Designing a Helical Minibinder Against a Flavobacteriia VOC Family Protein

A tryptophan, the only one in the target, is the most distinctive residue of this binding site. The target is a VOC family protein from Flavobacteriia, and the site joins the tryptophan and other loop residues to strands bearing leucines, an isoleucine and an arginine. All structures and binding changes described here come from computation, and none from measurement.

Target sequence: MAHLPAWIEIPVTDLDRAENFYSSIMGIEFRRINLGNGLILSLFPTKPNEVGGALACLPSHYHPGETGPLVYLNTESVEACINLVEDAGGVVIVPLTQISEERGYMAVFRDSEGNRVGIMGSM

Starting binder, 94 residues: HSDSDASSDAADDALEEALEEGIIQLLMKIALLINWVLKESEENPEMGREFEELLEEFERRQQAAKSNREKIQIAKEFIQRLRELIRRYRRRSQ

Predicted complex (target, then binder):
Amino acid sequence: MAHLPAWIEIPVTDLDRAENFYSSIMGIEFRRINLGNGLILSLFPTKPNEVGGALACLPSHYHPGETGPLVYLNTESVEACINLVEDAGGVVIVPLTQISEERGYMAVFRDSEGNRVGIMGSM
Amino acid sequence: HSDSDASSDAADDALEEALEEGIIQLLMKIALLINWVLKESEENPEMGREFEELLEEFERRQQAAKSNREKIQIAKEFIQRLRELIRRYRRRSQ
Repeated sequence: MAHLPAWIEIPVTDLDRAENFYSSIMGIEFRRINLGNGLILSLFPTKPNEVGGALACLPSHYHPGETGPLVYLNTESVEACINLVEDAGGVVIVPLTQISEERGYMAVFRDSEGNRVGIMGSM
Repeated sequence: HSDSDASSDAADDALEEALEEGIIQLLMKIALLINWVLKESEENPEMGREFEELLEEFERRQQAAKSNREKIQIAKEFIQRLRELIRRYRRRSQ
């Protein structure tokens, strides 16, 4: 059964800075695809049955900001991730918080680009 | 006169902006198709190899294009080739 979200894009103004931020806090590597006309995507690594997503850079169409939808990204350790955010160039907004014994933990940060982004997973 | 010249220049600028917006919208569609192809090719290396060849050709043609009209045609052709690639490999798996 398909997930309700089909694709996620996180707007960025500096792809190198944003890739470094997310790589530092989450330990992931991006695949960068230059589509032309200034549009460049950095694809999140995803498994076949996961919702895909990208960092999207095109200043005329993608505008980082603190308002709007709040996306929660999966992570193996919310504590490890959130503890790295400020050294990576972000700001912790909501620190490590237990949702429930069954659901695990969450946190919210402002990324290097100014977006509000959540994380969810185990401690 | 100068008003007429200014109006004509504004119309030309509006056309080029529309063509550039059209290109960008095609590229956004391509991004979704690329995501689909990459997911389908996770367990099909042959499909992945064909995709990489198509992507390299697209990138070269886009870089070499000299007008927004050329870029639009190149993007439309790439969309058609990605759809054909997906259709071909889905038929094999069925």

Helix 1 of the binder supplies most of the starting interface. Its Glu21, Ile24 and Met28 gather around target His61, while Ile23, Leu27 and Ile34 follow the target segment from Ile33 to Asn37. Binder Leu32 and Asn35 rest against target Trp7, and Lys39 and Glu42 reach the target loop containing Pro48 and Glu50. From helix 2, Glu52 forms a salt bridge with target Arg31, and Phe58 lies against target Leu35.

Each variant is made from the baseline, the best design so far, and compared with it. Mutations are always in the binder.

1. Aspartate in place of Glu52 leaves predicted binding about the same. The shorter acid on helix 2 keeps the salt bridge to target Arg31, which suggests that either length can serve. Binder Phe51, Leu55 and Lys71 pick up contacts without a clear benefit, and the starting design remains the baseline.

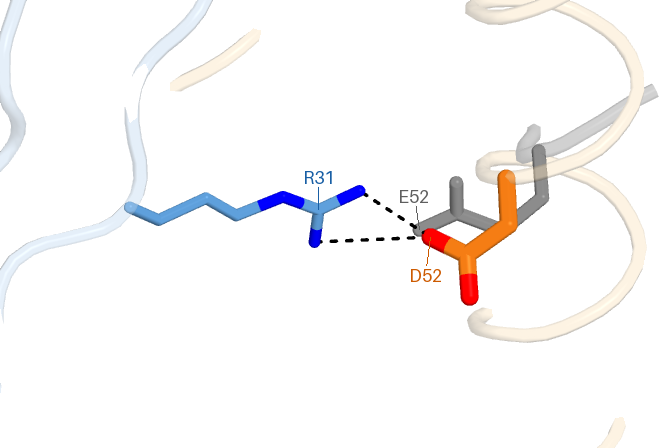
Aspartate in place of Glu52 beside target Arg31, with the old side chain gray, the new one orange and the target residue blue. The close-ups each come from a single predicted structure, whose polar contacts are dashed; the text goes by what most predictions agree on, which may be fewer bonds.

2. Threonine in place of Ile24, histidine in place of Glu59 and tyrosine in place of Lys71 make a far poorer predicted binder. On helix 1, Ile24 touches target Leu58 and His61, whereas the smaller, more polar threonine keeps only His61. Tyr71 finds no steady partner. His59 and binder Gln62 gain hydrogen bonds to the target backbone, so lost nonpolar packing may outweigh these, although the three effects cannot be separated.

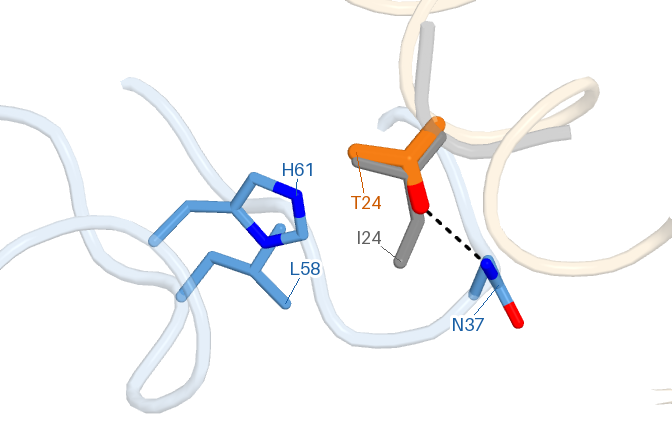
Threonine in place of Ile24, with target Asn37, Leu58 and His61.

3. With lysine in place of Glu21 and isoleucine in place of Ala31, the computed effect is about neutral. Lys21 gives up the hydrogen bond to target His61, and binder Ile24 and Leu27 also lose some packing. Further along helix 1, Ile31 reaches target Trp7, Leu35 and Leu41, a nonpolar patch that alanine only grazes. A gain there may cancel the losses. Neither mutation is kept.

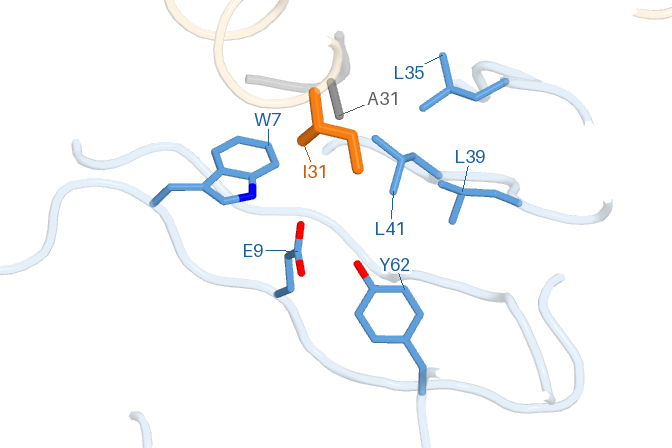
Isoleucine in place of Ala31 among target Trp7, Leu35, Leu39 and Leu41.

4. Glutamate in place of Ile34 is computed to be strongly unfavorable. The original helix 1 side chain lies against target Ile33, and after the mutation the binder can no longer be placed on the target with confidence. The likely reason is the cost of pulling a carboxylate out of water and setting it against a hydrocarbon surface.

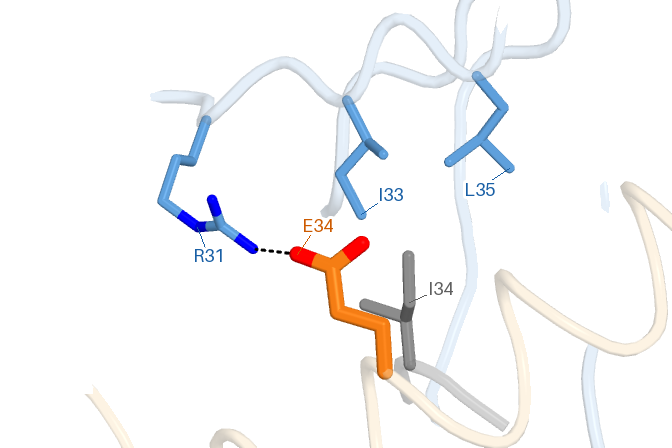
Glutamate in place of Ile34, near target Arg31, Ile33 and Leu35.

5. Threonine in place of Glu21 gives a poorer predicted binder. Glutamate both touches and hydrogen-bonds to target His61, but threonine makes no lasting contact. Nearby, binder Ile24 loses target His61 and binder Met28 loses target Tyr62. This single mutation suggests that the long acidic side chain helps hold its part of helix 1 against the histidine loop.

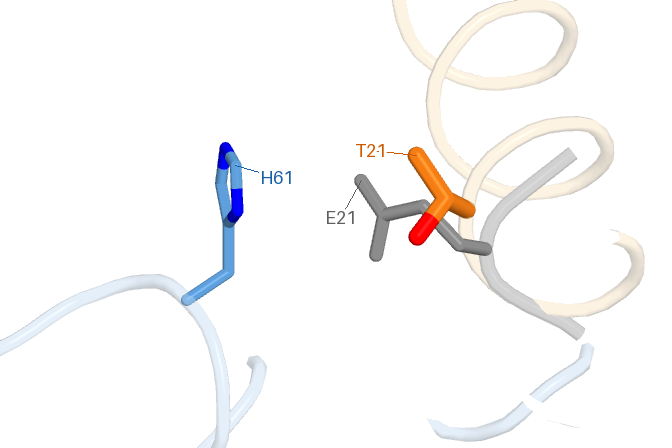
Threonine in place of Glu21, shown with target His61.

6. Serine in place of Asn35, together with glutamate in place of Leu55, is computed to be unfavorable. Serine still touches target Trp7. On helix 2, Glu55 meets target Ile33 and forms a salt bridge with target Arg31, but binder Glu52 loses its own bridge to that arginine. One ion pair thus replaces another, and either the charge beside Ile33 or the smaller residue at 35 could account for the decline.

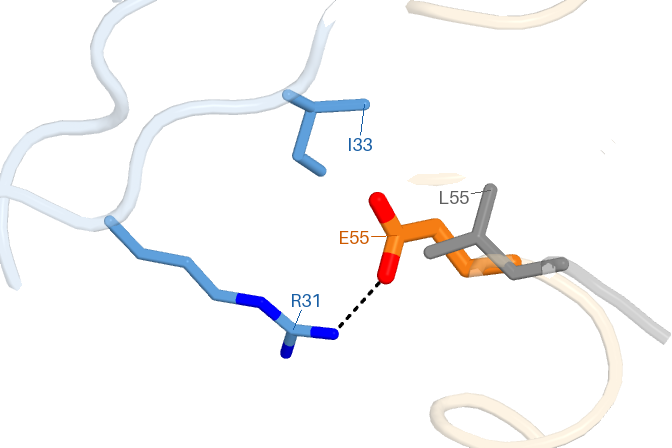
Glutamate in place of Leu55, with target Arg31 and Ile33.

7. Aspartate in place of Asn35 and tyrosine in place of Phe58 yield a better predicted binder. Tyrosine preserves the ring contact with target Leu35 and adds a hydrogen bond to its backbone. Asp35 stays against target Trp7, while binder Lys39 gains a hydrogen bond to target Thr46 and packing with Thr46 and Lys47. Binder Met28 slips off target His61. Either mutation or both may explain the gain, and both enter the new baseline.

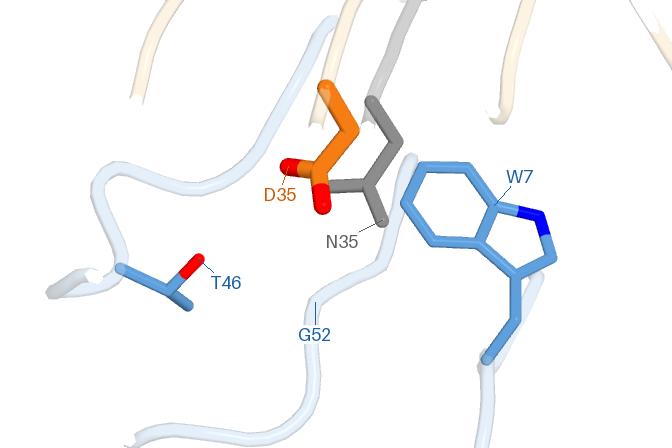
Aspartate in place of Asn35, alongside target Trp7, Thr46 and Gly52.

8. The variant with asparagine in place of Lys39, valine in place of Tyr58 and glutamine in place of Lys71 is a much poorer predicted binder. No reliable arrangement of the complex emerges, so only the old contacts can guide us. Lys39 stretches along target Thr46, Lys47 and Pro48 and bonds to the Glu50 backbone, while Tyr58 holds target Leu35. The shorter replacements probably cannot span those distances.

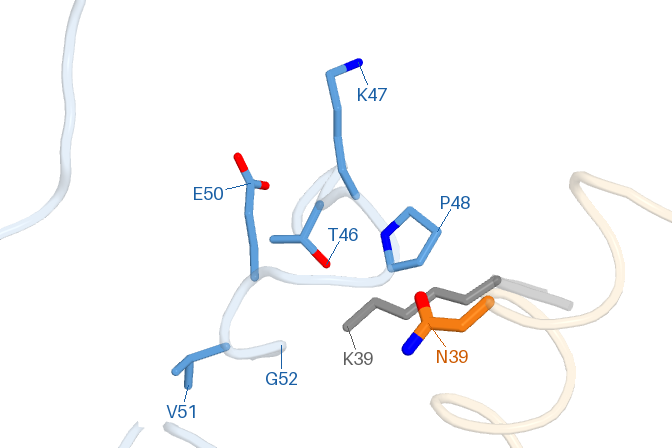
Asparagine in place of Lys39, by target Thr46, Lys47, Pro48 and Glu50.

9. Leucine in place of Glu52 is computed to be unfavorable. The salt bridge with target Arg31 disappears, and leucine scarcely reaches the arginine. Since aspartate is tolerated here in variant 1, negative charge appears to matter more than exact side-chain length.

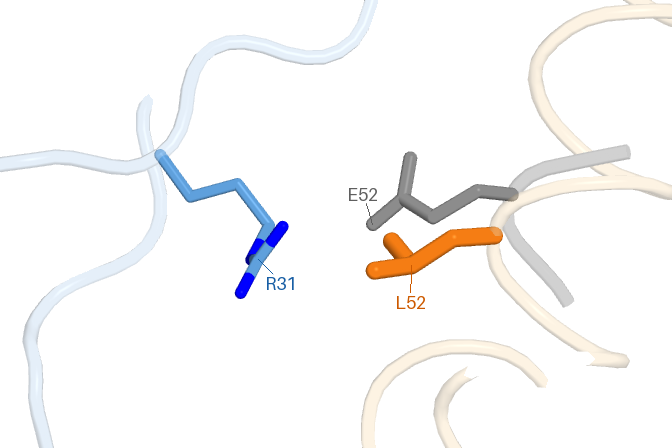
Leucine in place of Glu52, shown with target Arg31.

10. Leucine in place of Met28, methionine in place of Leu38 and glutamine in place of Leu55 are together computed to be very unfavorable. Leu28 only brushes target Tyr62, where methionine makes firm contact. Gln55 trades packing against target Ile33 for a hydrogen bond to target Arg31, which Met38 also touches. The added arginine contacts seem a poor exchange for two nonpolar ones, though no single mutation can be blamed.

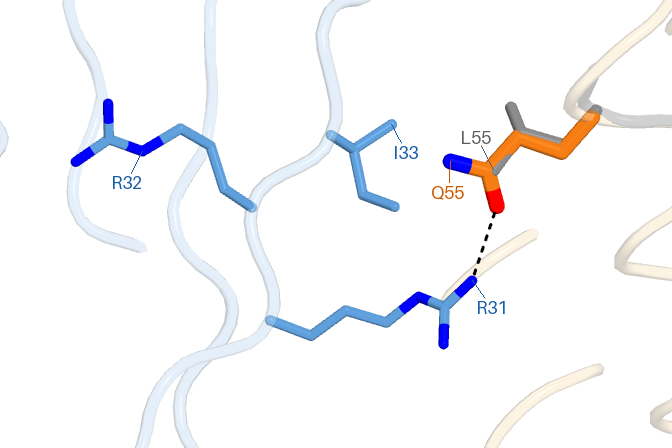
Glutamine in place of Leu55, next to target Arg31, Arg32 and Ile33.

11. Glutamine in place of Glu59 is computed to be favorable. Glutamate on helix 2 hardly engages target Asn34, whereas glutamine hydrogen-bonds to its backbone. The two are nearly the same size, but the amide is neutral and can donate a hydrogen bond, which plausibly suits the exposed backbone of a strand. Gln59 joins the baseline.

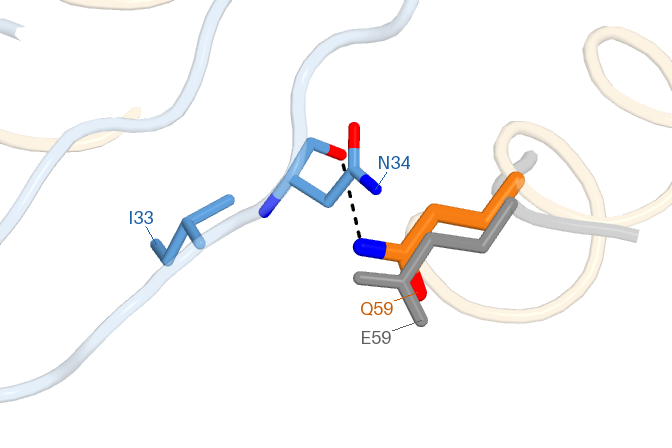
Glutamine in place of Glu59, with target Ile33 and Asn34.

12. Serine in place of Glu21 and glutamine in place of Leu32 produce a poorer predicted binder. Serine loses the hydrogen bond to target His61, much as threonine does in variant 5. Gln32 remains against target Trp7, so the contacts do not reveal whether a polar residue beside the indole ring adds to the cost.

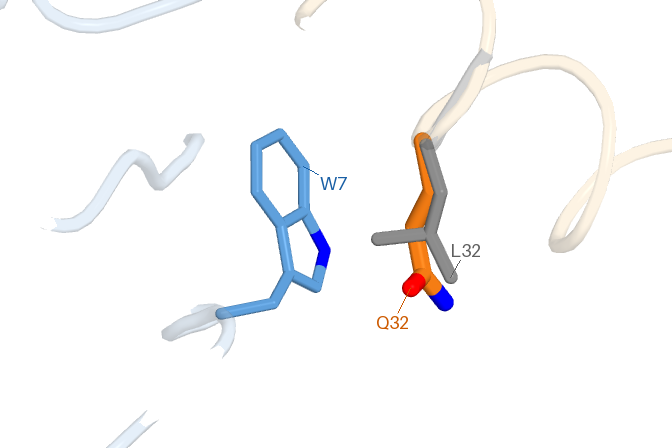
Glutamine in place of Leu32, beside target Trp7.

13. Phenylalanine in place of Gln62 makes little difference to predicted binding. The ring, on helix 2, settles against target Gly36 and Asn37, where glutamine has almost no contact. Lys71 of binder helix 3 gains a hydrogen bond to that asparagine, while binder Ile23 loses touch with it. These changes may offset one another, and the baseline keeps Gln62.

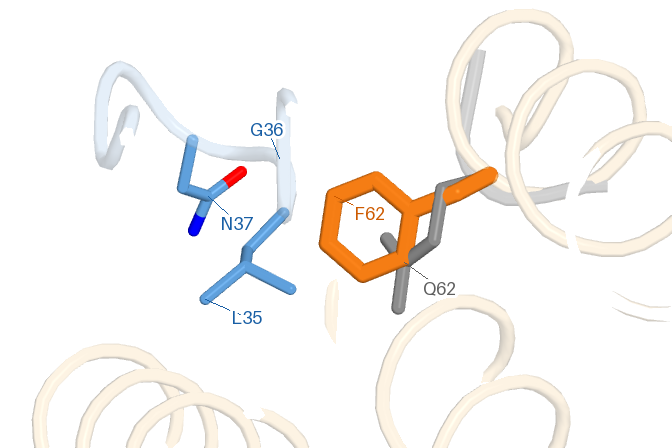
Phenylalanine in place of Gln62, near target Leu35, Gly36 and Asn37.

14. Combining serine in place of Glu21, threonine in place of Ile23 and leucine in place of Asn68 is computed to be unfavorable. Thr23 retains contact with target Asn37, and position 68 on helix 3 stays at the margin. The visible losses are the bond from position 21 to target His61 and the contact of binder Leu27 with target Gly36. The first is a plausible cause, given variants 5 and 12.

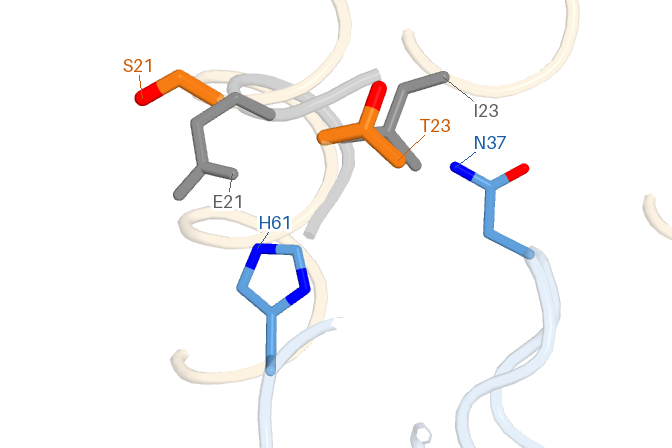
Threonine in place of Ile23 and serine in place of Glu21, with target Asn37 and His61.

15. With leucine in place of Glu21, histidine in place of Leu27 and aspartate in place of Tyr58, the variant is a far poorer predicted binder. His27 hydrogen-bonds to target Glu9 and Tyr62 and sits among target Leu35, Leu39 and Leu41. However, Leu21 drops the bond to target His61, and Asp58 loses both the packing and the backbone bond at target Leu35. Those losses may dominate, or histidine may itself fit poorly despite its contacts.

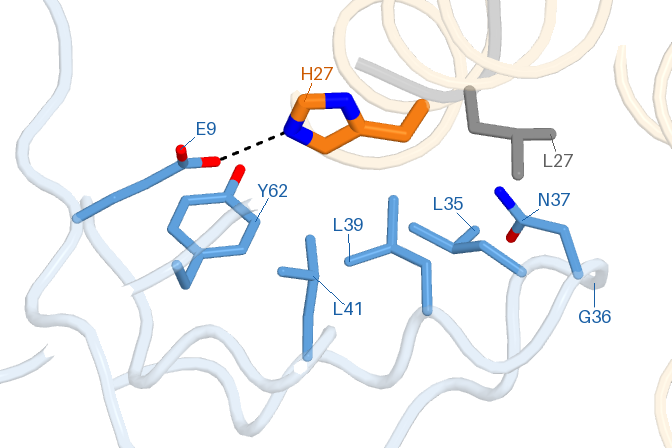
Histidine in place of Leu27 among target Glu9, Leu35, Leu39, Leu41 and Tyr62.

16. Glutamine in place of Leu27, glutamine in place of Glu42 and phenylalanine in place of Gln62 make a better predicted binder. Gln27 keeps leucine's contacts with target Leu35 and Leu39 and adds hydrogen bonds to the backbone of Leu35 and Gly36. Gln42 exchanges contact with target Pro48 for a bond to the target Thr46 backbone. Phe62 again covers target Gly36 and Asn37, with binder Lys71 taking over from Ile23 at the asparagine. Because Phe62 alone is neutral in variant 13, the gain probably needs at least one of the glutamines. All three mutations pass into the baseline.

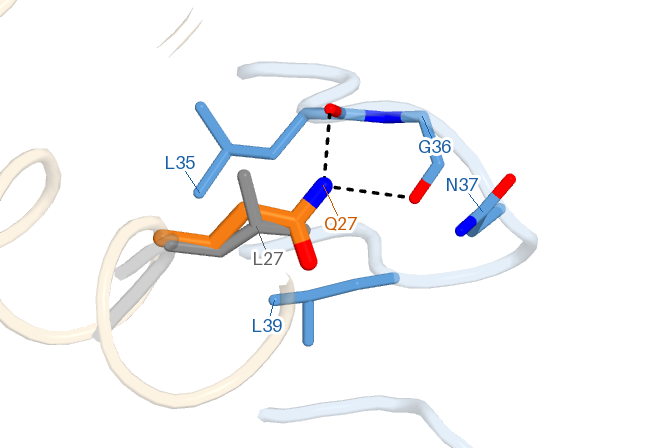
Glutamine in place of Leu27, with target Leu35, Gly36, Asn37 and Leu39.

17. Histidine in place of Glu21, asparagine in place of Gln27 and serine in place of Phe62 are computed to be strongly unfavorable as a set. Asn27 still touches target Leu35 and Leu39 but makes no backbone hydrogen bonds, presumably because it is one methylene too short. His21 loses target His61, and Ser62 only skims target Gly36. Contacts weaken at all three positions, so the share of each is unknown.

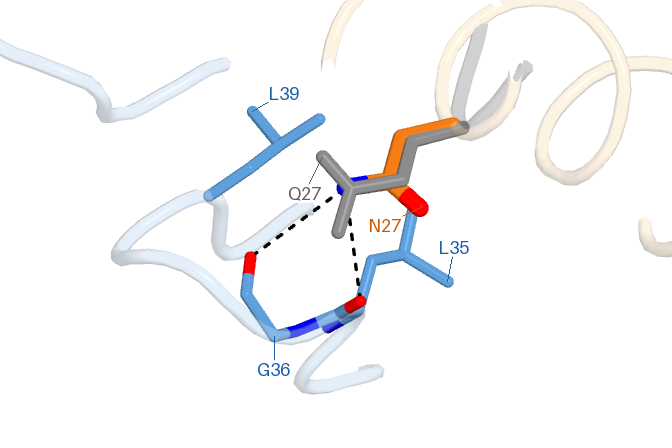
Asparagine in place of Gln27, beside target Leu35, Gly36 and Leu39.

18. Glutamine in place of Met28, phenylalanine in place of Tyr58 and tyrosine in place of Phe62 give a poorer predicted binder. The new tyrosine adds a hydrogen bond to target Asn37, but Gln28 leaves target Tyr62, and Phe58 loses the backbone bond and most of the packing at target Leu35. Binder Glu21 also loses its bond to target His61, and binder Ile24 its contact with target Leu58. These losses apparently outweigh the added bond, and the baseline is unchanged.

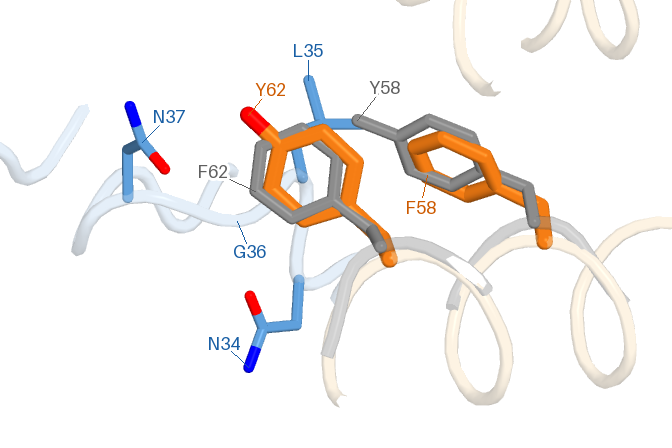
Tyrosine in place of Phe62 and phenylalanine in place of Tyr58, with target Asn34, Leu35, Gly36 and Asn37.

The best design overall is variant 16, a far better predicted binder than the start, with a confidently modelled interface. It carries Asp35 and Tyr58 from variant 7, Gln59 from variant 11, and its own Gln27, Gln42 and Phe62.

Final binder sequence: HSDSDASSDAADDALEEALEEGIIQLQMKIALLIDWVLKESQENPEMGREFEELLEEYQRRFQAAKSNREKIQIAKEFIQRLRELIRRYRRRSQ

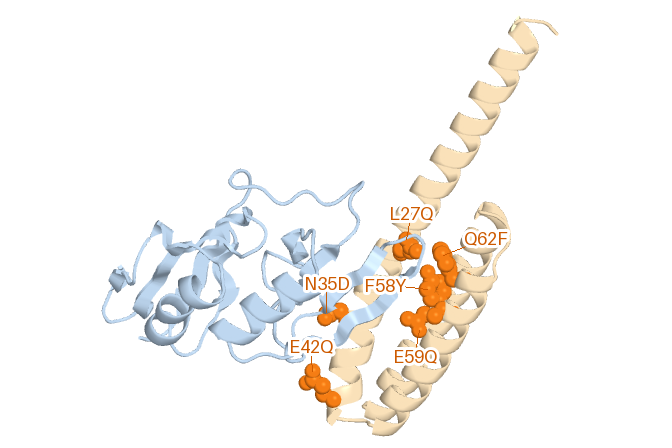
The whole final complex, with the target pale blue, the binder pale orange and the side chains that differ from the start as orange spheres.

Against this target, the predictions favor side chains that hydrogen-bond to exposed backbone while preserving nonpolar packing. Binder Gln27, Tyr58 and Gln59 bond to the target stretch from Asn34 to Gly36, and binder Gln42 does the same at target Thr46. Every improvement adds a bond of this kind, although only Gln59 is shown to help by itself. Reach and end group both seem to count, favoring glutamine over asparagine at 27 and tyrosine over phenylalanine at 58.

The predictions also favor nonpolar binder residues at 34 and 55 against target Ile33, at 24 against target Leu58, and at 28 against target Tyr62. Around these, they favor glutamate at 21 for target His61, an acid at 52 for target Arg31 and, less certainly, a long lysine at 39 for the target loop from Thr46 to Glu50. Binder Leu32 and Asp35 cover target Trp7, and binder Phe62 and Lys71 meet target Asn37, though none has a demonstrated benefit on its own.

The changes to avoid, on these predictions, are placing an acid at 34, removing the acids at 21 or 52, and probably shortening the side chains that reach the target backbone. New contacts alone are a poor guide, since several variants gain them while giving up established ones and end as poorer predicted binders.